# Substitutions in a nanobody directed at a RelE/ParE family toxin

The target is a bacterial toxin of the RelE/ParE family, from a type II toxin-antitoxin system, and its sequence may represent only one domain: MSEDSNYQIVFSPQARKAFQKLPKKVQQRLDAKIILLAENPRPPGVVALQGYLGLLRLRVGNYRVIYQVEDDRLLVIVIKVAHRRDVYRRKN

The starting binder is a nanobody (VHH) of 113 residues: QVQLVESGGGLVQPGRSLRLSCAASGYEYDFPTMAWYRQAPGKQRELVASISISGLTKYADSVKGRFTISRDNGKNTVYLQMNSLKPEDTAVYYCNVYSKRYWGQGTQVTVSS

Predicted complex (target, then binder):
């Protein structure tokens, strides 16, 4: 694993809490895809989230992972994890 | 900036057990992968075990069946239960959050008769 391709991945507190509420099998599927962002933070099929500068979206089945990449720090921050029907909803 | 504080090392006889702990702090972020490495004098630092936020684990072959990694979700704390310790397990043990930039002082484990 080269130093230039190993991004540090972290979860925001909100993303961690949402992640931990998901069924265990879903957590494992998401975890497997999220860890790949350490090697390539912009894999094929990732899209910029419209209206939110600097946010990217990774699709995993019916789930969406919203994250930010800070290349100068080699950092990937997972901001939101949700089912596709909930990813854009305002809670209040 | 991340701070890593390892603890739980010591001098033990072969066949005994130790439990290491490490707390990661500095951010309000949770780390998806936490790991233990070890380094003996004159040798390269090597991965011992890793655990993902979902609980998926990986072990070096030399420690499988003897060591167990675990973590407290929400506390950024990782543990290493080391059973059936052997002299070749002697090393400074470092925890890591899958980053080449952040290391603590480590904790010394010495296994000797």
């Amino acid at each position: 694993m080269s130093e230039d391709s190993n991004y540090q991945i972290v979860f925001s507190p909100q993303a961690r809490k949402a992640f931990q509420k998901l069924p265990k099998k879903v957590q494992q599927r998401l975890d497997a895809k999220i860890i790949l962002l350490a090697e390539n933070p912009r894999p094929p099929g990732v899209v910029a989230l419209q209206g939110y500068l600097g946010l990217l979206r990774l699709r995993v089945g019916n789930y969406r992972v919203i994250y930010q990449v800070e290349d100068d720090r080699l950092l990937v921050i997972v901001i939101k994890v949700a089912h596709r029907r909930d990813v854009y909803r305002r809670k209040n | 900036q991340v701070q890593l504080v390892e603890s739980g090392g010591g001098l033990v006889q072969p066949g005994r057990s130790l439990r290491l702990s490490c707390a990661a702090s500095g951010y309000e972020y949770d780390f998806p992968t936490m790991a233990w490495y070890r380094q003996a004098p004159g040798k390269q630092r090597e991965l011992v075990a890793s655990i993902s936020i979902s609980g998926l684990t990986k072990y070096a072959d030399s420690v499988k069946g003897r060591f167990t990694i675990s973590r407290d979700n929400g506390k950024n704390t990782v543990y290493l239960q080391m059973n059936s310790l052997k002299p070749e397990d002697t090393a400074v043990y470092y925890c890591n959050v899958y980053s080449k930039r952040y290391w603590g002082q480590g904790t010394q484990v010495t296994v000797s008769s």

The site combines a strand of the target, running from Gln8 to Phe11, with a neighbouring helical surface that includes Arg16, Phe19, Lys24, Gln27, Gln28 and Asp31. At the outset, the binder's CDR1 lies along the strand, CDR2 faces the helical surface, and CDR3 reaches the target's Gln8. Residues are numbered sequentially along each chain, without an antibody numbering scheme.

All structures here are models, and all effects on binding are computed from them rather than measured. Each design is made from the running best and compared with it.

## The loops along the strand and helices

The first design combines Y29F in CDR1 with Y98F in CDR3. The binder's Tyr29 rests against the target's Val10, Phe11, Ser12 and Ile77, whereas Tyr98 only grazes Asn6 and Gln8. In complex with the target, the pair is predicted to reduce affinity. The variant cannot be placed reliably, so its contacts are unknown. Each substitution removes only a hydroxyl group, and the starting contacts do not explain why that should matter.

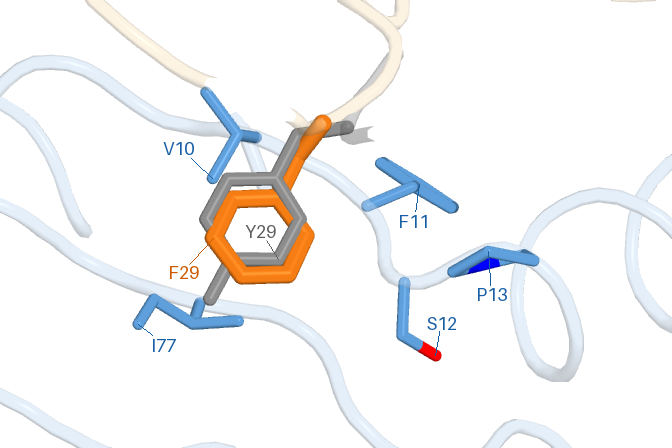
Y29F is shown beside the target's Val10, Phe11, Ser12, Pro13 and Ile77, with the old side chain in gray, the new one in orange and target residues in blue. Each close-up shows one of several predicted models, with close polar atoms joined by dashes; the text goes by what most predictions agree on, which may be fewer bonds.

The next design pairs P32V in CDR1 with S54H in CDR2. The binder's Pro32 contacts the target's Ile9 and Phe11. Its Ser54 lies against Phe19 and Gln27 and hydrogen-bonds to Asp31 and, through backbone, to Lys24. Together, the substitutions lower the predicted affinity, and no dependable binding geometry emerges. A histidine ring may be too large for the serine's place, although the valine could also contribute.

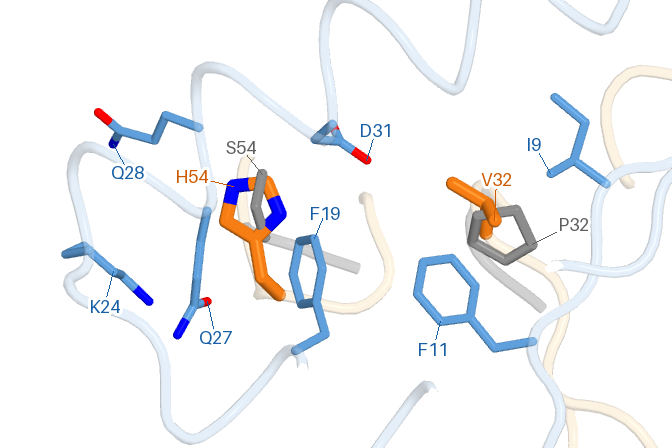
P32V and S54H are shown with the target's Ile9, Phe11, Phe19, Lys24, Gln27, Gln28 and Asp31.

L56F alters a CDR2 leucine that leans on the target's Gln28. The variant is predicted to be a worse binder than the running best. Its placement is uncertain, but a rigid aromatic ring plausibly has little to gain beside this polar residue.

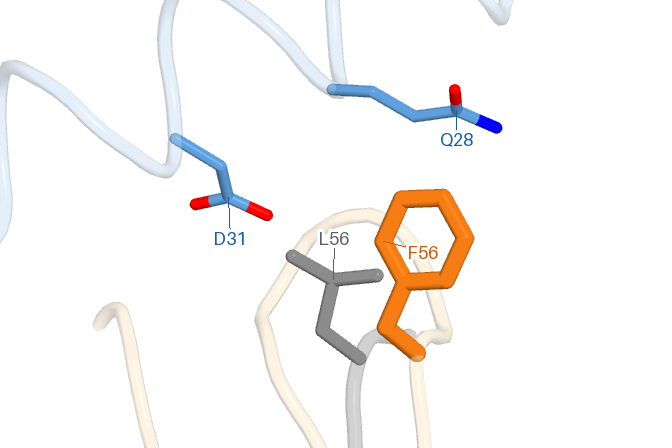
L56F is shown near the target's Gln28 and Asp31.

V97F enlarges a CDR3 residue that forms a backbone hydrogen bond with the target's Gln8. Computed affinity following this substitution turns out lower, again without a trustworthy model of the complex. A backbone bond need not depend on the side chain, so the ring may instead disturb the position of the loop.

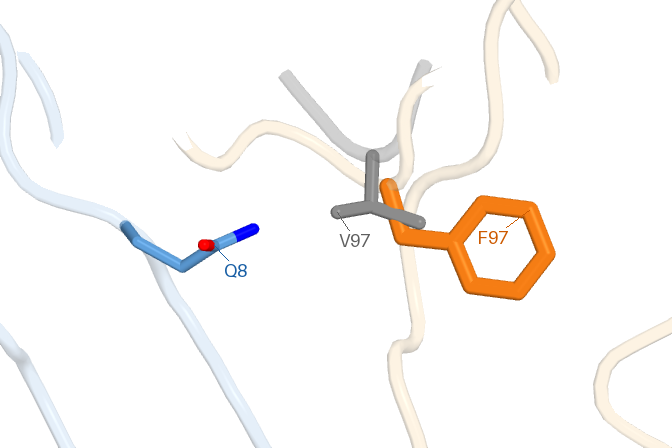
V97F is shown with the target's Gln8.

Another design joins S54H to S99M. The binder's Ser54 is the residue bonded to the target's Lys24 and Asp31, while Ser99 in CDR3 just brushes Gln8. Against the running best, predicted affinity is lower, and the binding mode is unresolved. S54H has now accompanied a loss with two different partners, which casts suspicion on the histidine without isolating it.

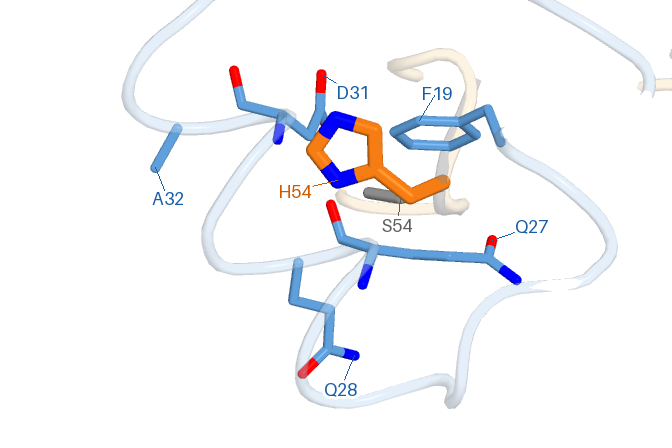
S54H is laid onto the earlier design's pose, among the target's Phe19, Gln27, Gln28, Asp31 and Ala32.

S52G and L56N both fall in CDR2, where Ser52 hydrogen-bonds to the target's Asp31 and Leu56 touches Gln28. The model suggests a binder likely looser than the running best, and offers no reliable contacts. Glycine removes a hydroxyl and adds flexibility, while asparagine gives up nonpolar surface, so either could be responsible.

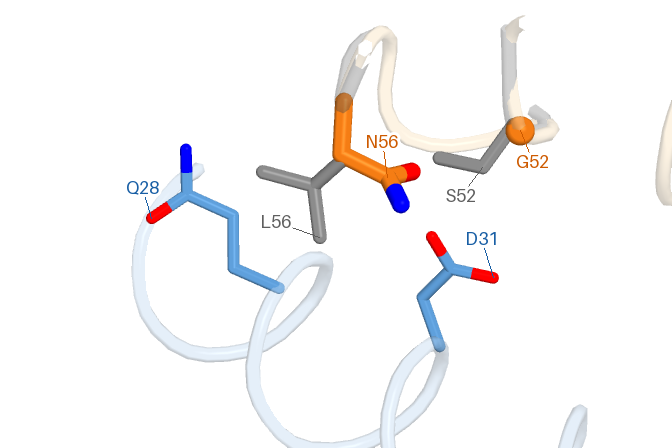
S52G and L56N are laid onto the earlier design's pose, beside the target's Gln28 and Asp31.

## Between the target's Ile9 and Asp31

P32L, on its own, replaces the CDR1 proline that touches the target's Ile9 and Phe11. This is predicted to be a strongly affinity-enhancing change. Leu32 keeps both contacts, extends to Ile34 and Ile35, and forms a backbone-to-backbone hydrogen bond with Ile9. The benefit is probably twofold: leucine has the amide hydrogen that proline lacks, and its side chain reaches a hydrophobic patch between strand and helix. Valine also has that hydrogen, but it is shorter and was tried only alongside S54H. The P32L design becomes the running best.

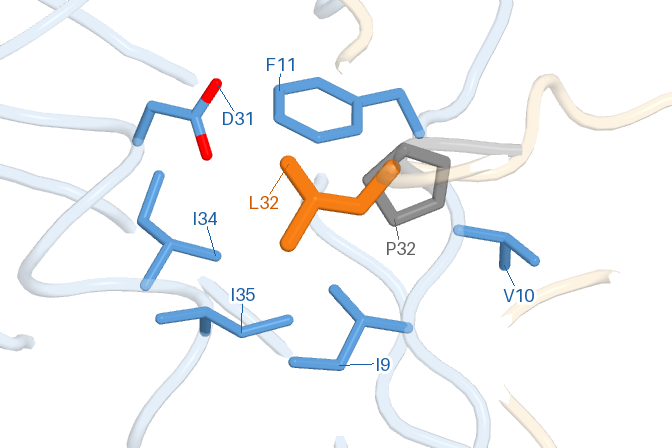
P32L is shown among the target's Ile9, Val10, Phe11, Asp31, Ile34 and Ile35.

S52I replaces the CDR2 serine that hydrogen-bonds to the target's Asp31. Its effect is to lower the predicted affinity. Ile52 contacts Phe19 and Asp31 without the hydrogen bond, and the binder's nearby Ser54 loses its packing against Gln27 and Asp31. A side chain branched so close to the backbone may push this part of the loop out of position.

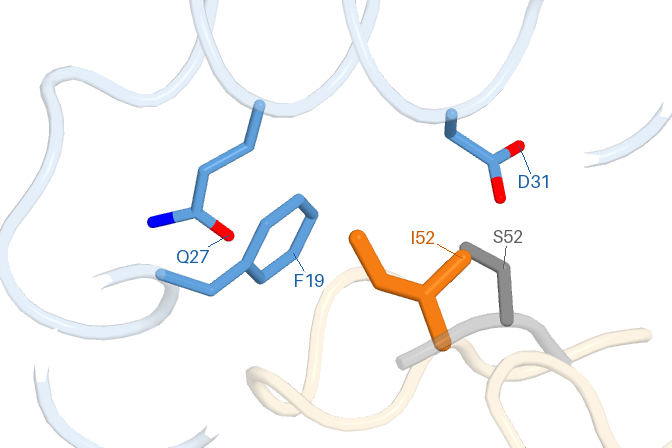
S52I is shown with the target's Phe19, Gln27 and Asp31.

S52L changes the same serine, this time together with S99N, at the CDR3 position that skims the target's Gln8. The variant is predicted to be a better binder than the running best. Leu52 lies against the target's Asp31, Asn99 hydrogen-bonds to Gln8, and the binder's Ser54 gains a backbone hydrogen bond to Asp31, although Tyr98 loses a contact with Ile35. The hydroxyl at position 52 thus appears dispensable, and leucine, branching farther out than isoleucine, may seat the loop more comfortably. Neither substitution can be credited alone, and both are carried forward.

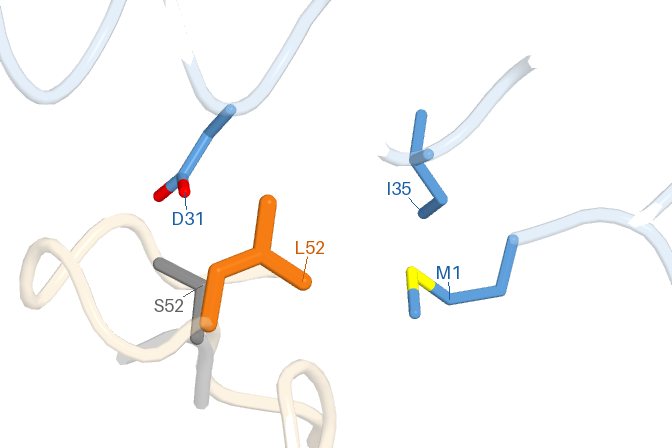
S52L is shown with the target's Met1, Asp31 and Ile35.

## The CDR1 backbone and the CDR2 turn

D30L is combined with Y98P. The binder's Asp30 pairs its backbone with that of the target's Phe11, and both contacts Arg16 and forms a salt bridge with it. Tyr98 only skirts Gln8. Predicted affinity turns out essentially unchanged. Leu30 retains the backbone bond and the Arg16 contact without the charge, and Pro98 stays marginal. Elsewhere, the binder's Ser54 loses contact with Phe19, and Asn99 loses its bond to Gln8. Unless the substitutions offset each other, neither the salt bridge nor the tyrosine ring seems essential. The running best is kept.

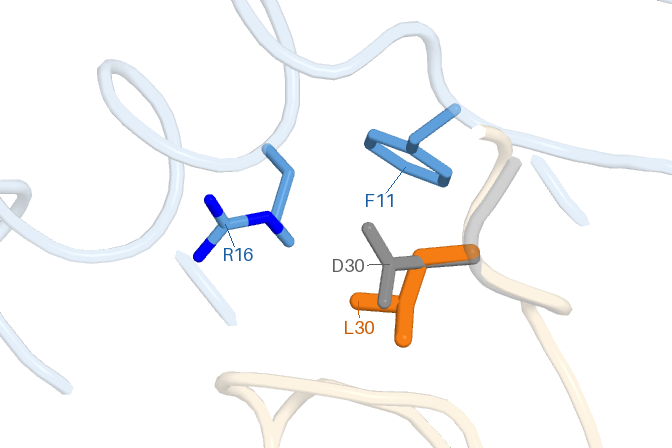
D30L is shown beside the target's Phe11 and Arg16.

D30W and S54Q replace that same aspartate and the CDR2 serine, which now nestles among the target's Phe19, Gln27 and Gln28 while bonding to Lys24 and Asp31. Relative to the running best, computed affinity is far lower, and the complex cannot be modelled with confidence. Crowding at position 54 would agree with the histidine designs, but the bulky tryptophan may be equally at fault.

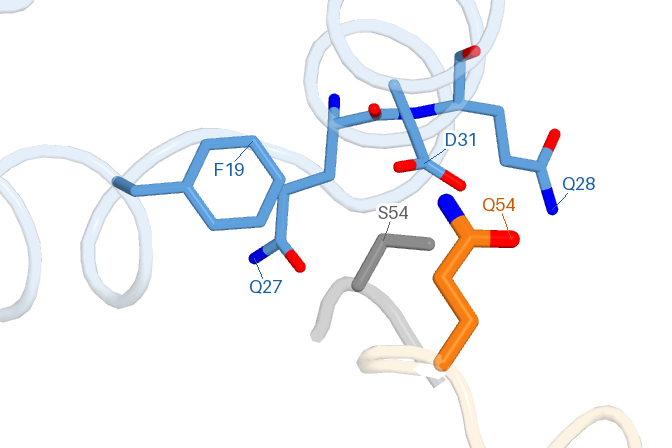
S54Q is shown among the target's Phe19, Gln27, Gln28 and Asp31.

The following design carries F31L and L56N. The binder's Phe31 covers the target's Gln8 and Val10, and Leu56 rests on Gln28. This binder is expected to be much looser than the running best. Leu31 keeps Gln8 but no longer reaches Val10, and Asn56 scarcely meets Gln28. The binder's Tyr27 gains a contact with Gln8, while Asn99 loses its hydrogen bond there. Leucine probably covers the strand less well than a broad aromatic ring, although L56N may share the cost.

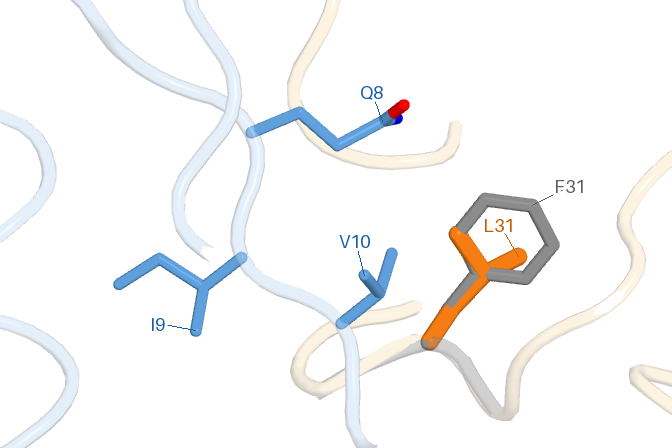
F31L is shown against the target's Gln8, Ile9 and Val10.

S54A and L56F alter the CDR2 serine bonded to the target's Lys24 and Asp31 and the leucine beside Gln28. The combination is predicted to be strongly affinity-reducing. Ala54 still touches Phe19 and Gln27, but the Gln28 contact and the hydrogen bonds are gone. Phe56 spreads over Lys24 and Gln28 without making up the deficit. Small size alone may therefore be insufficient at position 54, with the caveat that L56F was already unfavorable by itself.

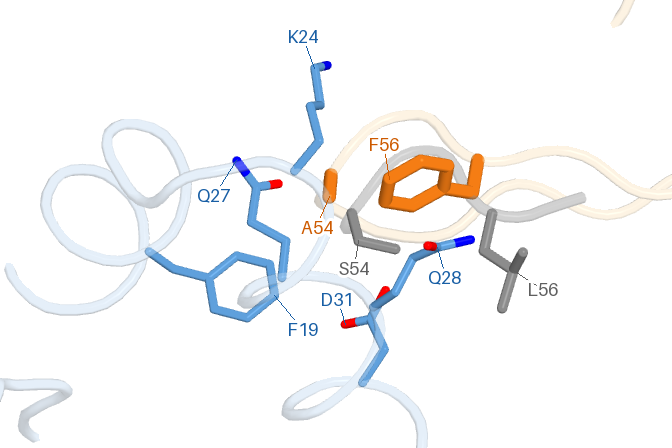
S54A and L56F are shown with the target's Phe19, Lys24, Gln27, Gln28 and Asp31.

F31L is next paired with L52I, changing the ring over the target's Gln8 and Val10 and the leucine against Asp31. These substitutions sharply lower the predicted affinity. Ile52 maintains the contact with the target's Asp31, whereas Leu31 again loses Val10. That recurring loss points toward the binder's phenylalanine as important, but isoleucine at position 52 was also unfavorable earlier and may add to the penalty.

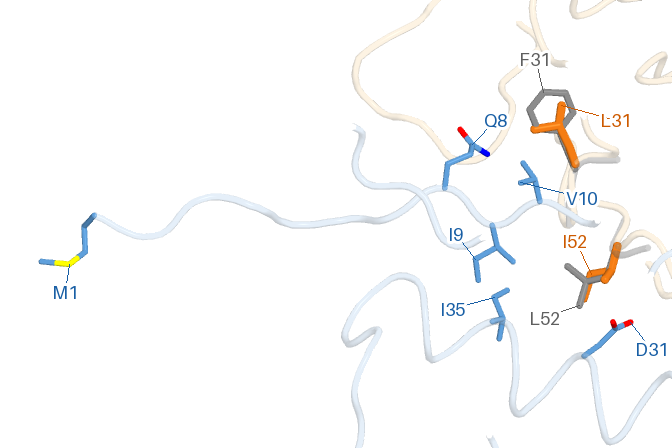
F31L and L52I are shown with the target's Met1, Gln8, Ile9, Val10, Asp31 and Ile35.

## The margins of the interface

Y98G removes the CDR3 side chain that lightly touches the target's Gln8. The variant is predicted to be about as good a binder as the running best. Gly98 remains peripheral, and the bonds around it rearrange. The binder's Val97 and Asn99 lose theirs to Gln8, Asn99 bonds to Asn6 instead, and Arg101 bonds to the backbone of the target's Arg73 and Leu74. CDR3 appears able to exchange one set of polar contacts for another at little cost. The substitution is not retained.

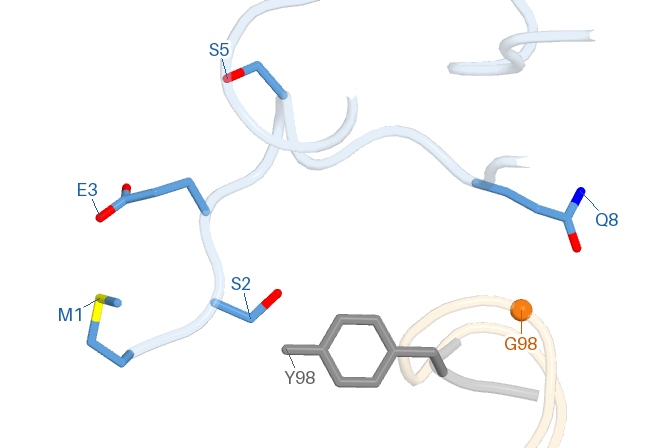
Y98G is shown near the target's Met1, Ser2, Glu3, Ser5 and Gln8.

D30H and L56S replace the aspartate that engages the target's Phe11 and Arg16 and the leucine that contacts Gln28. Modelled affinity turns out higher. His30 keeps the backbone bond to Phe11 and the contact with Arg16, gives up the salt bridge, and adds a contact with Pro13. Ser56 hardly reaches Gln28, and the binder's Asn99 loses its bond to Gln8. The histidine's wider contact is a plausible source of the gain, though a small polar residue at position 56 may also help. Both substitutions are carried forward.

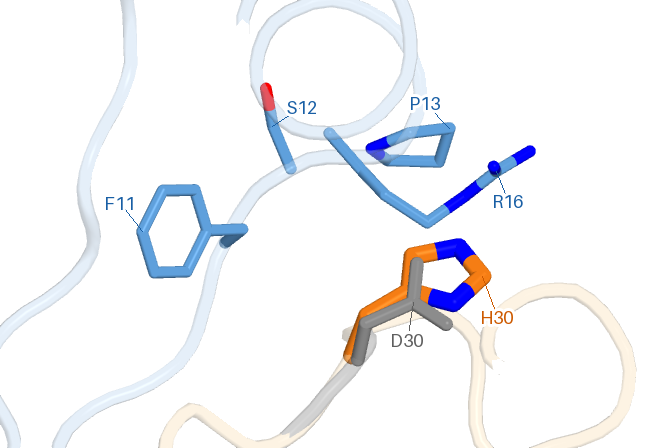
D30H is shown with the target's Phe11, Ser12, Pro13 and Arg16.

## The resulting interface

The best design overall carries D30H, P32L, S52L, L56S and S99N. Its interface is modelled with confidence, and it is predicted to bind far better than the starting nanobody.

Its sequence is: QVQLVESGGGLVQPGRSLRLSCAASGYEYHFLTMAWYRQAPGKQRELVASILISGSTKYADSVKGRFTISRDNGKNTVYLQMNSLKPEDTAVYYCNVYNKRYWGQGTQVTVSS

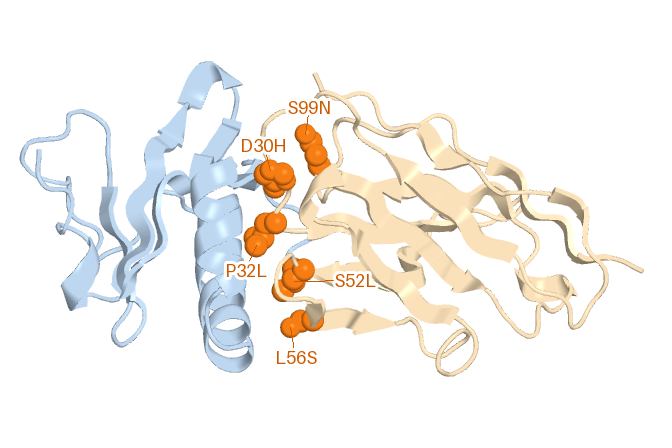
The whole final complex is shown with the target in pale blue, the binder in pale orange and the side chains that differ from the start as orange spheres.

The predictions favor a CDR1 that pairs its backbone with the target's Ile9 and Phe11 and covers the adjacent nonpolar surface. The clearest preference is for leucine over proline at binder position 32, where it can bond to the strand and reach the target's Ile34 and Ile35. The binder's aromatic Tyr29 and Phe31, both over Val10, are best kept, although neither was changed alone. Position 30 need not be acidic despite facing Arg16, and histidine there also reaches Pro13.

In CDR2, the predictions favor leucine at position 52, against the target's Asp31, and the unchanged Ile53 lies on Phe11 and Phe19. Position 54 appears to need a small hydrogen-bonding side chain, since every design that replaces its serine fares worse, albeit always with a second substitution. Position 56 accepts serine, and position 98 in CDR3 tolerates even glycine. The predictions argue most directly against isoleucine at 52 and phenylalanine at 56 or 97 and, less certainly, against enlarging Ser54 or shrinking Phe31.